The target is the energy transducer TonB from Stenotrophomonas indicatrix.

Target sequence: MTYWKPVEGTFRPQLNVDPGRVPFAEEVTVAYSVNKRGRTYDVKVVEAKPSTAFSGWALNAVKAMRFTATDSNTERTPIRSEMTARWGGGK

Starting antibody Fv, numbered sequentially along each chain: VH: EVQLEESGPELVKPGASVKISCKASGYSITNYDMNWLRQKPGQGLEWIGWVFNDVAGYNEKFKDKATLTADTSSSIVYMHLSSLTSDDNAVYFCTRLSYEAYFDYWGEGTLLTVSS VL: DILMTQTPLSLPVSLGDQASISCRSSQSLLYKDGISYLEWYLQKPGQSPTLLIYKASNRFSGVPDRFSGSGSGTDFTLKISRVEAEDLGVYYCFQVLSLPLTFGAGTKLEVK

Predicted complex (target, then binder):
Amino acid sequence: MTYWKPVEGTFRPQLNVDPGRVPFAEEVTVAYSVNKRGRTYDVKVVEAKPSTAFSGWALNAVKAMRFTATDSNTERTPIRSEMTARWGGGK
Amino acid sequence: EVQLEESGPELVKPGASVKISCKASGYSITNYDMNWLRQKPGQGLEWIGWVFNDVAGYNEKFKDKATLTADTSSSIVYMHLSSLTSDDNAVYFCTRLSYEAYFDYWGEGTLLTVSS
Amino acid sequence: DILMTQTPLSLPVSLGDQASISCRSSQSLLYKDGISYLEWYLQKPGQSPTLLIYKASNRFSGVPDRFSGSGSGTDFTLKISRVEAEDLGVYYCFQVLSLPLTFGAGTKLEVK
């Protein structure tokens, strides 16, 4: 992201199942805003394929993310962005 | 054994709100999405949304009508329906979404009647 | 939204007959994993729906083998090889590929 950089290690989707045991490849797209303090807000699922089975874990992971302003963002301007979390598809 | 126990029938006046509950036993609601469906008299099924711990997602059709919450300590999921009209007359089902993307356990349904 | 169209809406049968119910989606339900995310539910009178078929063709545990699901992409079929009295009710197809999740209008299976 041009204006905000995620803090490493703060995106932690916490599934109660082994990701390799997910019976289908799931992608969840989450929309979120980053405020002046580098915290996410207005976090919502905009797409889940297939189903919503792991959307709650994706939402919680994005809600827990932290961001730092990049050098080009001296005013710490809030932004709106999207992220896609992917699970499964292994054997 | 997994069981979903919904609250009993509701008879309410137009303009009121109602909170329907779904108590889960035999598993932890912190591990599975709970979904809500609506079925108007003589009609088919509509998906309302889901709740998982402190987060929820909604069918856009219901975003201004329904609010889904969970109390994980009591193992109860709630659906709050606001500004009720006769258009809200229906049976409301809670159901658990499995990790295989199907609804494996269902509540018995809660009949909501809005009458003047 | 993915529109789910079921035909017929009413299916009168004699017990022992074969029954066939069609479901058509306005968009493909075939995902990149090669699976079509289509389900069939039965709602008997006065009861909650129950799962019959998931991923287009997999019978749920305890569902008799007289029920079979087929199809891929946009066209799906549920067949009952010999209808029994316990099979009467309304059958719904349901797509779980894309939000919002959507049902067909239902097919009522009834004795003629």
């Amino acid at each position: 992201m041009t204006y905000w950089k995620p803090v490493e290690g703060t995106f932690r989707p916490q599934l109660n199942v082994d990701p390799g045991r997910v019976p289908f490849a799931e992608e969840v797209t989450v929309a979120y805003s980053v405020n002046k303090r580098g915290r996410t807000y207005d976090v919502k699922v905009v797409e889940a394929k297939p189903s919503t089975a792991f959307s709650g874990w994706a939402l919680n992971a994005v809600k827990a993310m932290r961001f730092t302003a990049t050098d080009s963002n001296t005013e710490r301007t809030p932004i709106r962005s999207e992220m896609t979390a992917r699970w499964g598809g292994g054997k | 054994e997994v069981q979903l126990e919904e609250s009993g029938p509701e008879l309410v006046k137009p303009g009121a709100s109602v909170k329907i509950s779904c108590k889960a036993s035999g598993y932890s609601i912190t591990n599975y999405d709970m979904n809500w469906l609506r079925q108007k008299p003589g009609q088919g099924l509509e998906w309302i949304g889901w709740v998982f711990n402190d987060v929820a997602g909604y069918n856009e059709k219901f975003k201004d009508k329904a609010t889904l919450t969970a109390d994980t300590s009591s193992s109860i999921v709630y659906m709050h329906l606001s500004s009720l009209t006769s258009d809200d007359n229906a049976v409301y089902f809670c159901t658990r979404l499995s990790y295989e993307a199907y609804f494996d356990y269902w509540g018995e349904g809660t009949l909501l009647t809005v009458s003047s | 939204d993915i529109l789910m169209t079921q035909t017929p809406l009413s299916l009168p049968v004699s017990l022992g007959d074969q029954a066939s119910i069609s479901c058509r989606s306005s968009q493909s339900l075939l995902y990149k994993d090669g699976i079509s995310y289509l389900e069939w539910y039965l709602q008997k009178p006065g009861q909650s729906p129950t799962l019959l078929i998931y991923k287009a063709s997999n019978r749920f545990s305890g569902v008799p083998d007289r029920f079979s699901g087929s199809g891929s992409g946009t066209d799906f079929t549920l067949k009952i090889s010999r209808v029994e009295a316990e099979d009467l009710g309304v059958y719904y197809c349901f797509q779980v590929l894309s939000l919002p999740l959507t049902f067909g209008a239902g097919t009522k299976l009834e004795v003629k």

All structures and binding outcomes here are computed predictions, and none has been checked by experiment.

Per the model, changing heavy Asp33 to Gln, heavy Asn53 to Asp, light Val96 to Leu and light Leu99 to Asp probably enhances recognition of the target. Where Asp33 only grazed the target, the longer Gln hydrogen-bonds to the backbone of target Thr52, Ala53, Ser55 and Gly56, where a loop enters a helix. Heavy Asp53 gains a salt bridge with target Lys63. Light Leu96 trades a backbone hydrogen bond with target Ser51 for packing on Phe54, and light Asp99 adds hydrogen bonds to target Thr52. The pose shifts, and no single substitution can be credited. This variant becomes the running best.

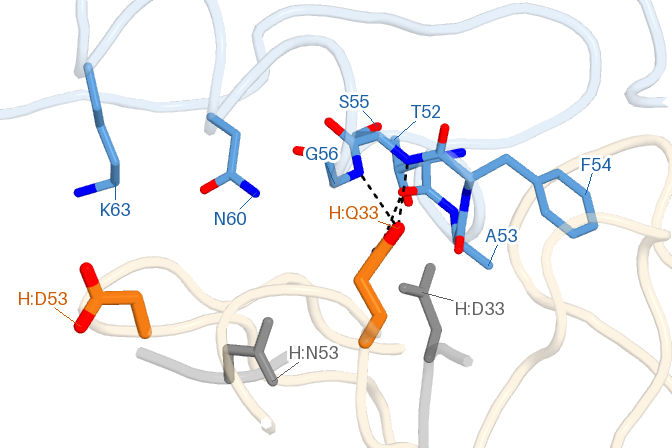
Heavy Asp33 to Gln and Asn53 to Asp near target Thr52, Gly56 and Lys63, with old side chains gray, new ones orange and target residues blue. In every panel, a dashed line is a polar contact in that particular model; the discussion ignores those that don't recur across predictions.

Changing light Tyr31 to Met and light Phe60 to Tyr makes predicted binding weaker. In CDR-L1, Tyr31 rests against target Lys49 and Pro50, whereas the flexible Met only brushes Glu26 and Pro50. Light position 60 makes no stable contact either way, so the lost ring is the likelier cause. The running best is retained.

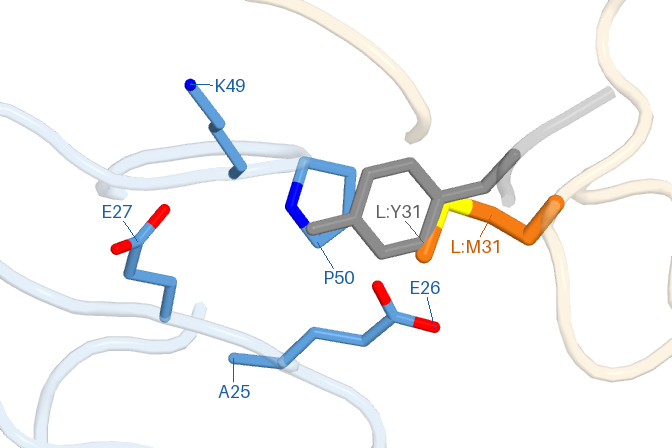
Light Tyr31 to Met beside target Glu26, Lys49 and Pro50.

If light Tyr31 to Val and light Asp99 to Ser were introduced, binding would probably be severely compromised. No reliable pose emerges, so the new contacts are unknown. Both replacements are shorter, and may fail to reach target Lys49 and Pro50 in one case and Thr52 in the other. Neither is kept.

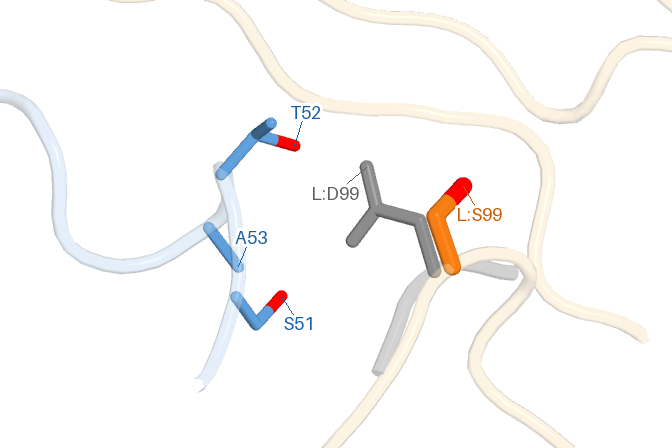
Light Asp99 to Ser, overlaid on the earlier pose, near target Ser51, Thr52 and Ala53.

One would expect the variant with heavy Tyr99 to His and light Asp33 to Asn to bind more tightly than the running best. In CDR-H3, Tyr99 touched target Leu15, Asn16 and Val17, while His keeps only Asn16, which does not explain the gain. Light Asn33 packs on target Pro23, where Asp made little contact, and light Tyr31 gains a hydrogen bond to the target Ala25 backbone. Removing a negative charge near target Glu26 and Glu27 may help. Both substitutions are carried forward.

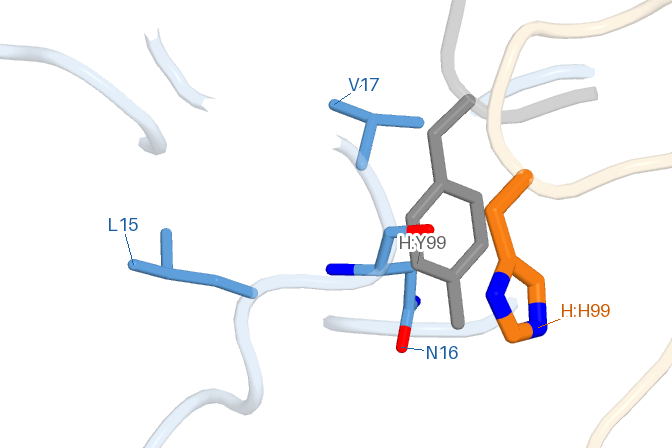
Heavy Tyr99 to His beside target Leu15, Asn16 and Val17.

In the variant with heavy Asp53 to Ser and light Tyr37 to Phe, the predicted hold on the target is weaker. Ser gives up the salt bridge with target Lys63, and heavy Gln33 loses two backbone hydrogen bonds. Light Phe37 preserves packing on target Pro50 and Phe54 and adds Pro23, so the lost charge pair is the more evident cost. The pair is dropped.

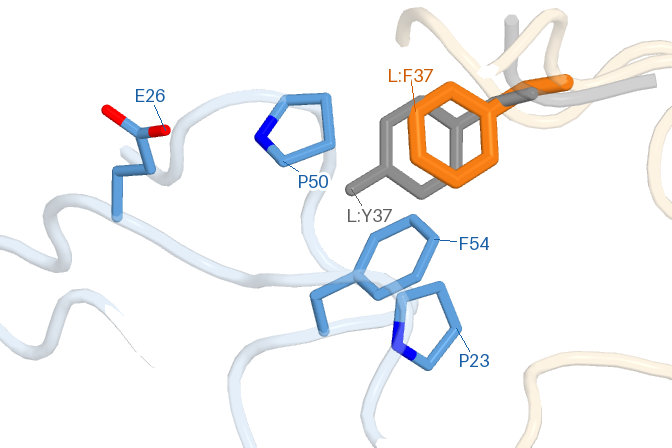
Light Tyr37 to Phe among target Pro23, Glu26, Pro50 and Phe54.

The computed effect of heavy Ala101 to Ser and light Lys32 to Ser on binding is roughly neutral. Heavy Ser101 stays against target Phe54 and adds a hydrogen bond to the Ala53 backbone, while light Ser32 forfeits a salt bridge with target Glu27. The gain and loss may offset each other. The running best is unchanged.

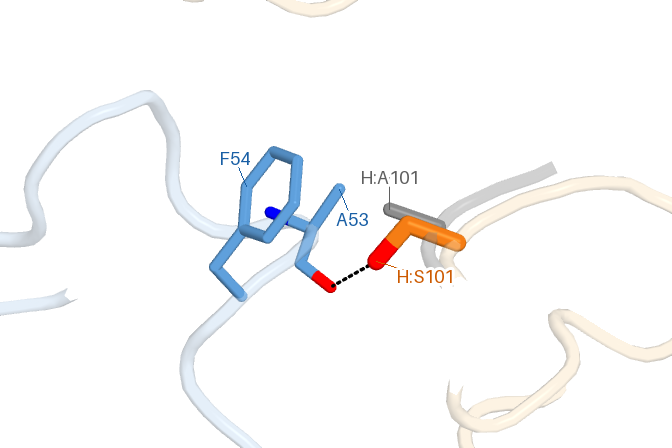
Heavy Ala101 to Ser beside target Ala53 and Phe54.

Per the model, changing heavy Asp53 to Arg and light Tyr31 to His probably impairs recognition greatly. Arg replaces the partner of target Lys63 with a like charge and merely grazes Asn60. Light His31 retains target Pro50 but loses the Lys49 packing and the Ala25 hydrogen bond. Either change could be responsible, and neither is kept.

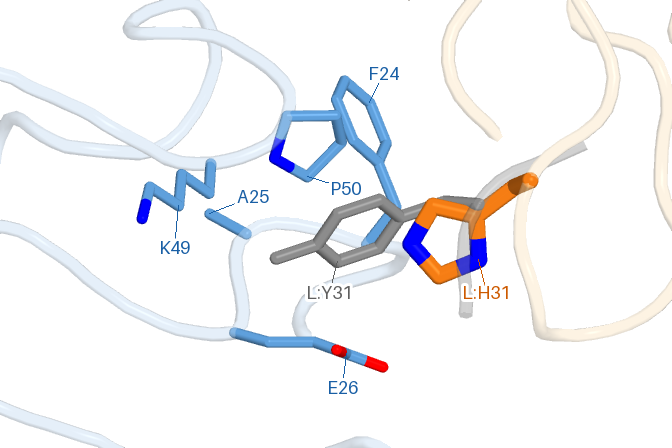
Light Tyr31 to His near target Ala25, Lys49 and Pro50.

Changing heavy Asn31 to Ser, heavy Phe52 to Ser, heavy Asp54 to Trp and light Tyr37 to Asn makes predicted binding far weaker, with no dependable pose. Heavy Asn31 had little contact to lose. The other substitutions remove a ring lying on target helix residues Gly56, Leu59 and Asn60, a second salt bridge to Lys63, and a ring against Pro50 and Phe54. Their costs cannot be separated, and all are discarded.

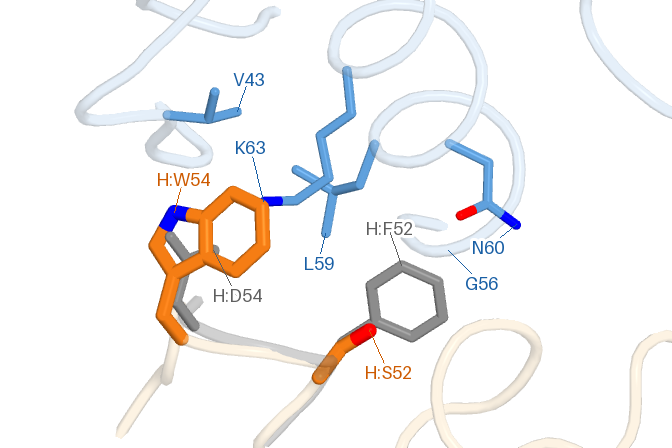
Heavy Phe52 to Ser and Asp54 to Trp, overlaid on the earlier pose, near target Gly56, Leu59, Asn60 and Lys63.

If light Tyr31 to Phe and light Leu97 to Met were introduced, binding would probably be improved. Phe gives up the hydrogen bond to target Ala25 but keeps Lys49 and Pro50 and adds Glu26, suggesting that the ring matters more than the hydroxyl. Light Met97 settles against target Pro50, which Leu only skimmed. Heavy Phe52 and His99 also gain packing on target Lys63 and Trp57, respectively. This variant becomes the running best.

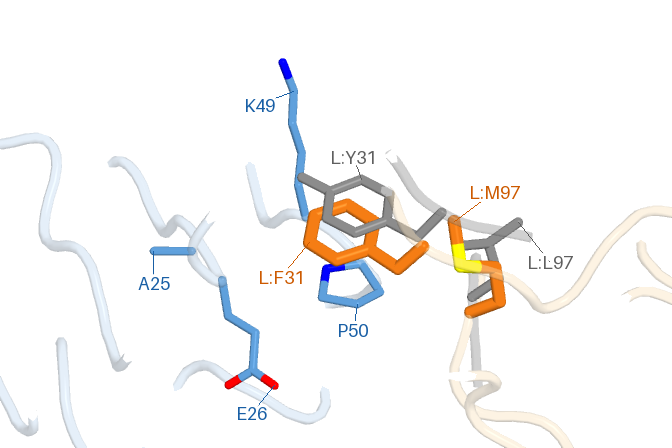
Light Tyr31 to Phe and Leu97 to Met around target Glu26, Lys49 and Pro50.

One would expect the variant with light Ile35 to Trp and light Asp99 to Leu to bind much more weakly than the running best. Its placement on the target is uncertain. Leu cannot reproduce the side-chain hydrogen bonding of Asp99 to target Thr52. The starting design accommodated Leu here, however, so the bulky Trp may also contribute, even though Ile35 had no stable target contact. Neither is kept.

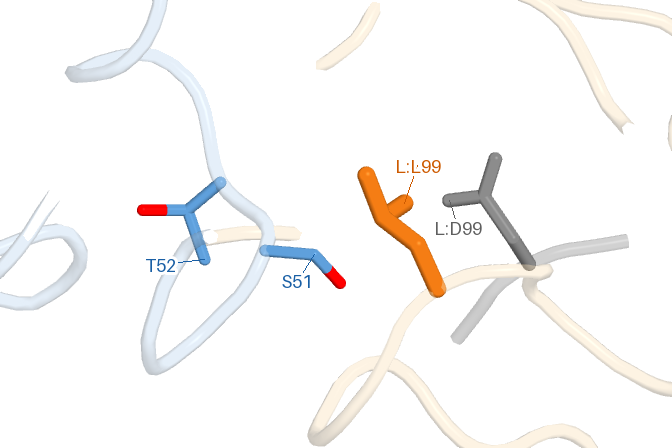
Light Asp99 to Leu beside target Ser51 and Thr52.

In the variant with heavy Trp50 to Tyr and heavy His99 to Met, the modelled hold on the target is weaker. The broad indole of Trp50 spans target Val45, Thr52 and Leu59 and hydrogen-bonds to Thr52, whereas Tyr retains only the Thr52 packing. Heavy Met99 loses the contact with target Trp57. Reduced packing plausibly accounts for the decline, and the running best stands.

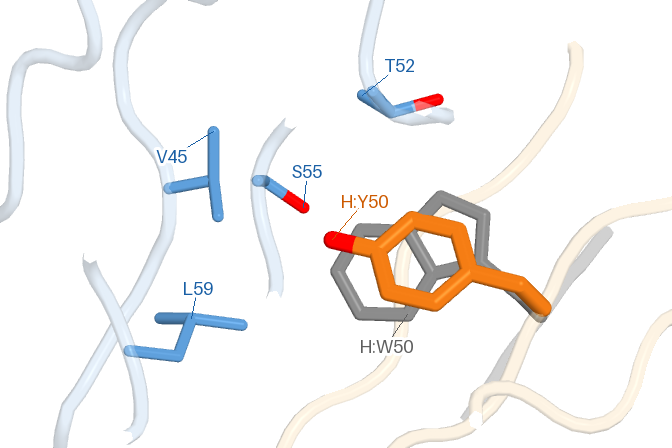
Heavy Trp50 to Tyr near target Val45, Thr52 and Leu59.

The predicted effect of heavy Ala101 to Gly and light Tyr37 to Asp on binding is strongly negative. Gly lacks the methyl group that sat against target Ala53 and Phe54. In the running best, light Tyr37 hydrogen-bonds to target Glu26 and packs on Glu26, Pro50 and Phe54, while the short, charged Asp makes only glancing contacts. The pose shifts, perhaps because both supports for Phe54 disappear together. The pair is dropped.

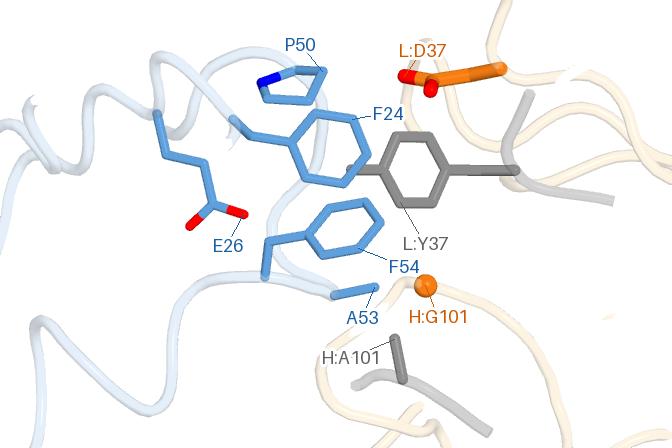
Light Tyr37 to Asp and heavy Ala101 to Gly around target Glu26, Pro50, Ala53 and Phe54.

Per the model, changing heavy Ala101 to Trp and light Leu101 to Trp probably impairs recognition severely. The variant finds no convincing pose. Both original side chains pack on target Ala53, so two indoles probably overfill the space around this loop. Neither is carried forward.

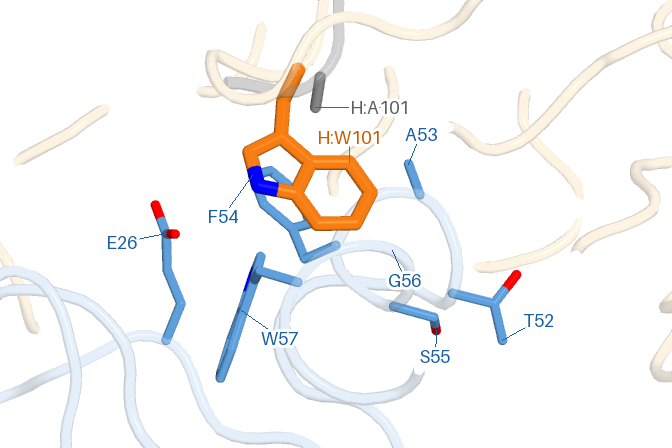
Heavy Ala101 to Trp, overlaid on the earlier pose, near target Thr52, Ala53, Phe54 and Trp57.

Changing heavy Asn31 to Ser, heavy Phe52 to Leu, light Leu96 to Ile and light Met97 to Asn makes computed binding much weaker, and the complex cannot be placed reliably. Leu may not match the flat face that heavy Phe52 presents to the target helix from Gly56 to Lys63. In CDR-L3, the branched Ile may fit target Ala53 and Phe54 less well, and the polar Asn seems a poor partner for Pro50. The cause remains unresolved, and the running best is retained.

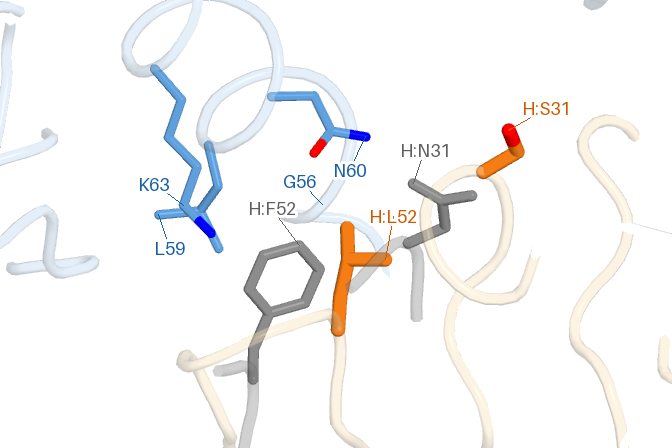
Heavy Phe52 to Leu and Asn31 to Ser near target Gly56, Leu59, Asn60 and Lys63.

If heavy Gln33 to Asp, light Phe31 to Tyr, light Met97 to Leu and light Asp99 to Pro were introduced, binding would probably be badly compromised. No trustworthy pose is obtained. The first three restore starting residues, including an Asp that lacks the reach and hydrogen-bond donor Gln offers the target Thr52 and Gly56 backbone. Pro removes the carboxylate beside target Thr52 and may distort CDR-L3. All four are discarded.

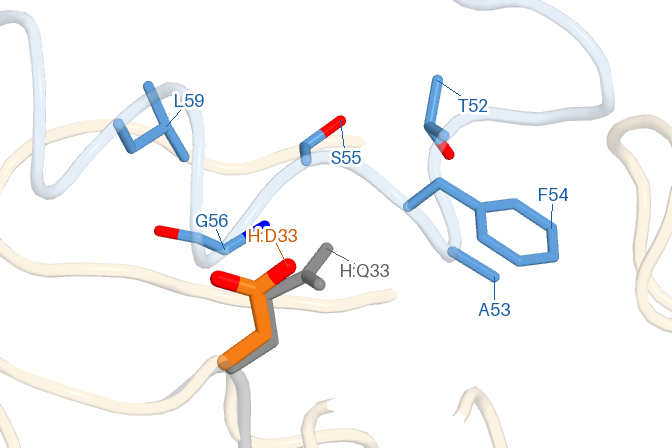
Heavy Gln33 to Asp, overlaid on the earlier pose, near target Thr52, Ser55 and Gly56.

One would expect the variant with heavy Phe52 to Ser and light Tyr37 to Glu to bind far more weakly than the running best. Heavy Ser52 makes a backbone hydrogen bond with target Lys63 but abandons the packing along the helix. Light Glu37 still touches target Phe54, but loses Pro50 and puts a negative charge beside Glu26, where Tyr made a hydrogen bond. Lost packing and repulsion probably both contribute, and neither substitution is kept.

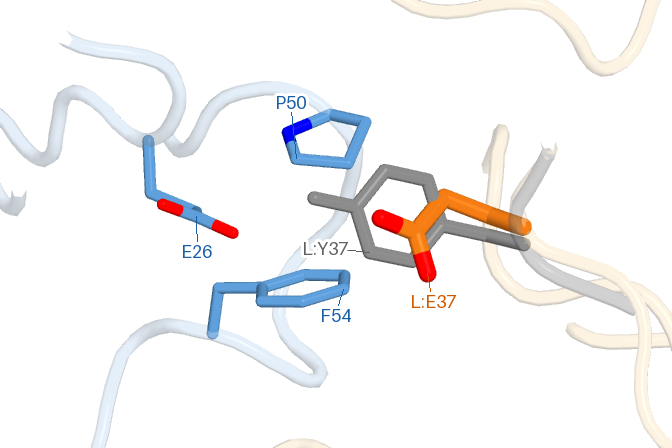
Light Tyr37 to Glu near target Glu26, Pro50 and Phe54.

In the variant with heavy Val55 to Pro and light Leu96 to Phe, the predicted hold on the target is much weaker. Heavy Pro55 keeps target Leu59 but loses Val43. Light Phe96 packs on target Ser51, Ala53 and Phe54, without the backbone hydrogen bond that Leu makes to Ser51. The pose shifts and heavy Asp54 loses its salt bridge with target Lys63, possibly because Pro reshapes CDR-H2 or the larger ring displaces the target. The running best stands.

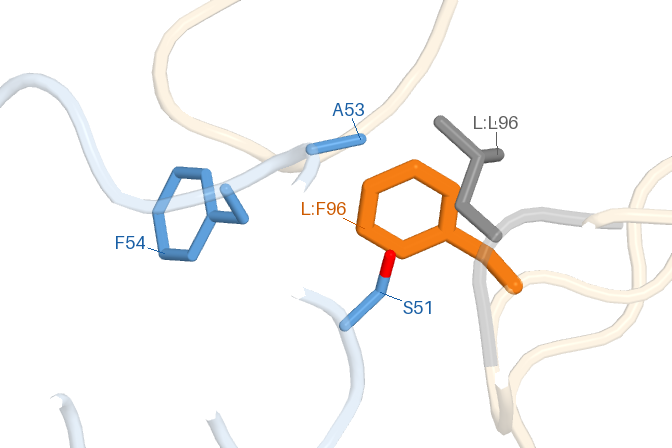
Light Leu96 to Phe beside target Ser51, Ala53 and Phe54.

The modelled effect of heavy Val55 to Ser, heavy His99 to Tyr, light Phe31 to Tyr and light Lys32 to Arg on binding is strongly negative. Heavy Ser55 swaps packing on target Val43 for a hydrogen bond to its backbone, and heavy Tyr99 touches target Leu15 instead of Trp57. Light Tyr31 regains the hydrogen bond to target Ala25, and light Arg32 trades target Phe24 packing for a salt bridge with Glu27. The polar gains apparently fail to repay the lost packing, though the contacts do not explain so large a drop. None is kept.

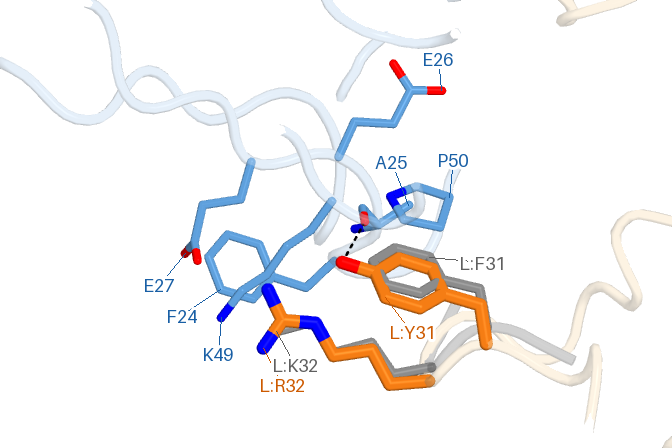
Light Phe31 to Tyr and Lys32 to Arg near target Phe24, Ala25, Glu27 and Pro50.

The best design overall carries heavy Gln33, Asp53 and His99 with light Phe31, Asn33, Leu96, Met97 and Asp99. It is predicted to bind far better than the starting design, with moderate confidence in the interface.

Final sequence: VH: EVQLEESGPELVKPGASVKISCKASGYSITNYQMNWLRQKPGQGLEWIGWVFDDVAGYNEKFKDKATLTADTSSSIVYMHLSSLTSDDNAVYFCTRLSHEAYFDYWGEGTLLTVSS VL: DILMTQTPLSLPVSLGDQASISCRSSQSLLFKNGISYLEWYLQKPGQSPTLLIYKASNRFSGVPDRFSGSGSGTDFTLKISRVEAEDLGVYYCFQLMSDPLTFGAGTKLEVK

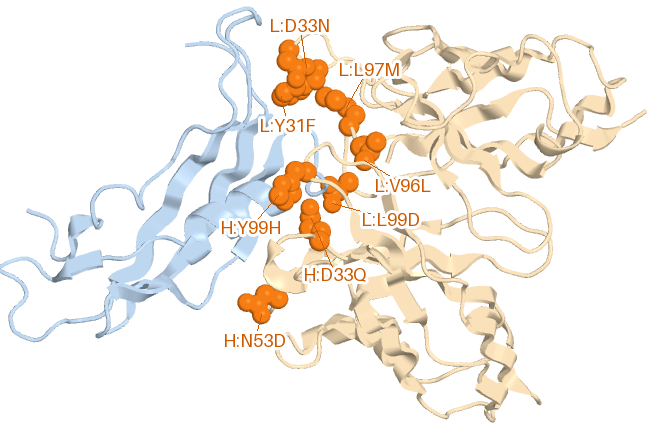
The whole final complex, with the target pale blue, the binder pale orange and side chains that differ from the start as orange spheres.

The predictions favor a binder that surrounds the target loop from Pro50 to Phe54 and covers the following helix, although every position was varied alongside others. Around the loop, they favor hydrogen bonds from heavy Gln33 and light Asp99 to target Thr52, rings at light 31 and 37 against Pro50, and medium nonpolar side chains at light 96 and 97. A small residue, Ala or perhaps Ser, suits heavy 101 beside target Ala53 and Phe54. Along the helix, they favor heavy Trp50, Phe52 and Val55 around target Leu59, with acids at heavy 53 and 54 facing Lys63.

The predictions argue against shrinking these aromatic contacts, crowding target Ala53 with bulky rings, or placing a positive charge opposite Lys63 or a negative one beside Glu26. Extra peripheral polar contacts, such as a salt bridge to target Glu27, appear less valuable than preserving the central packing and hydrogen bonds.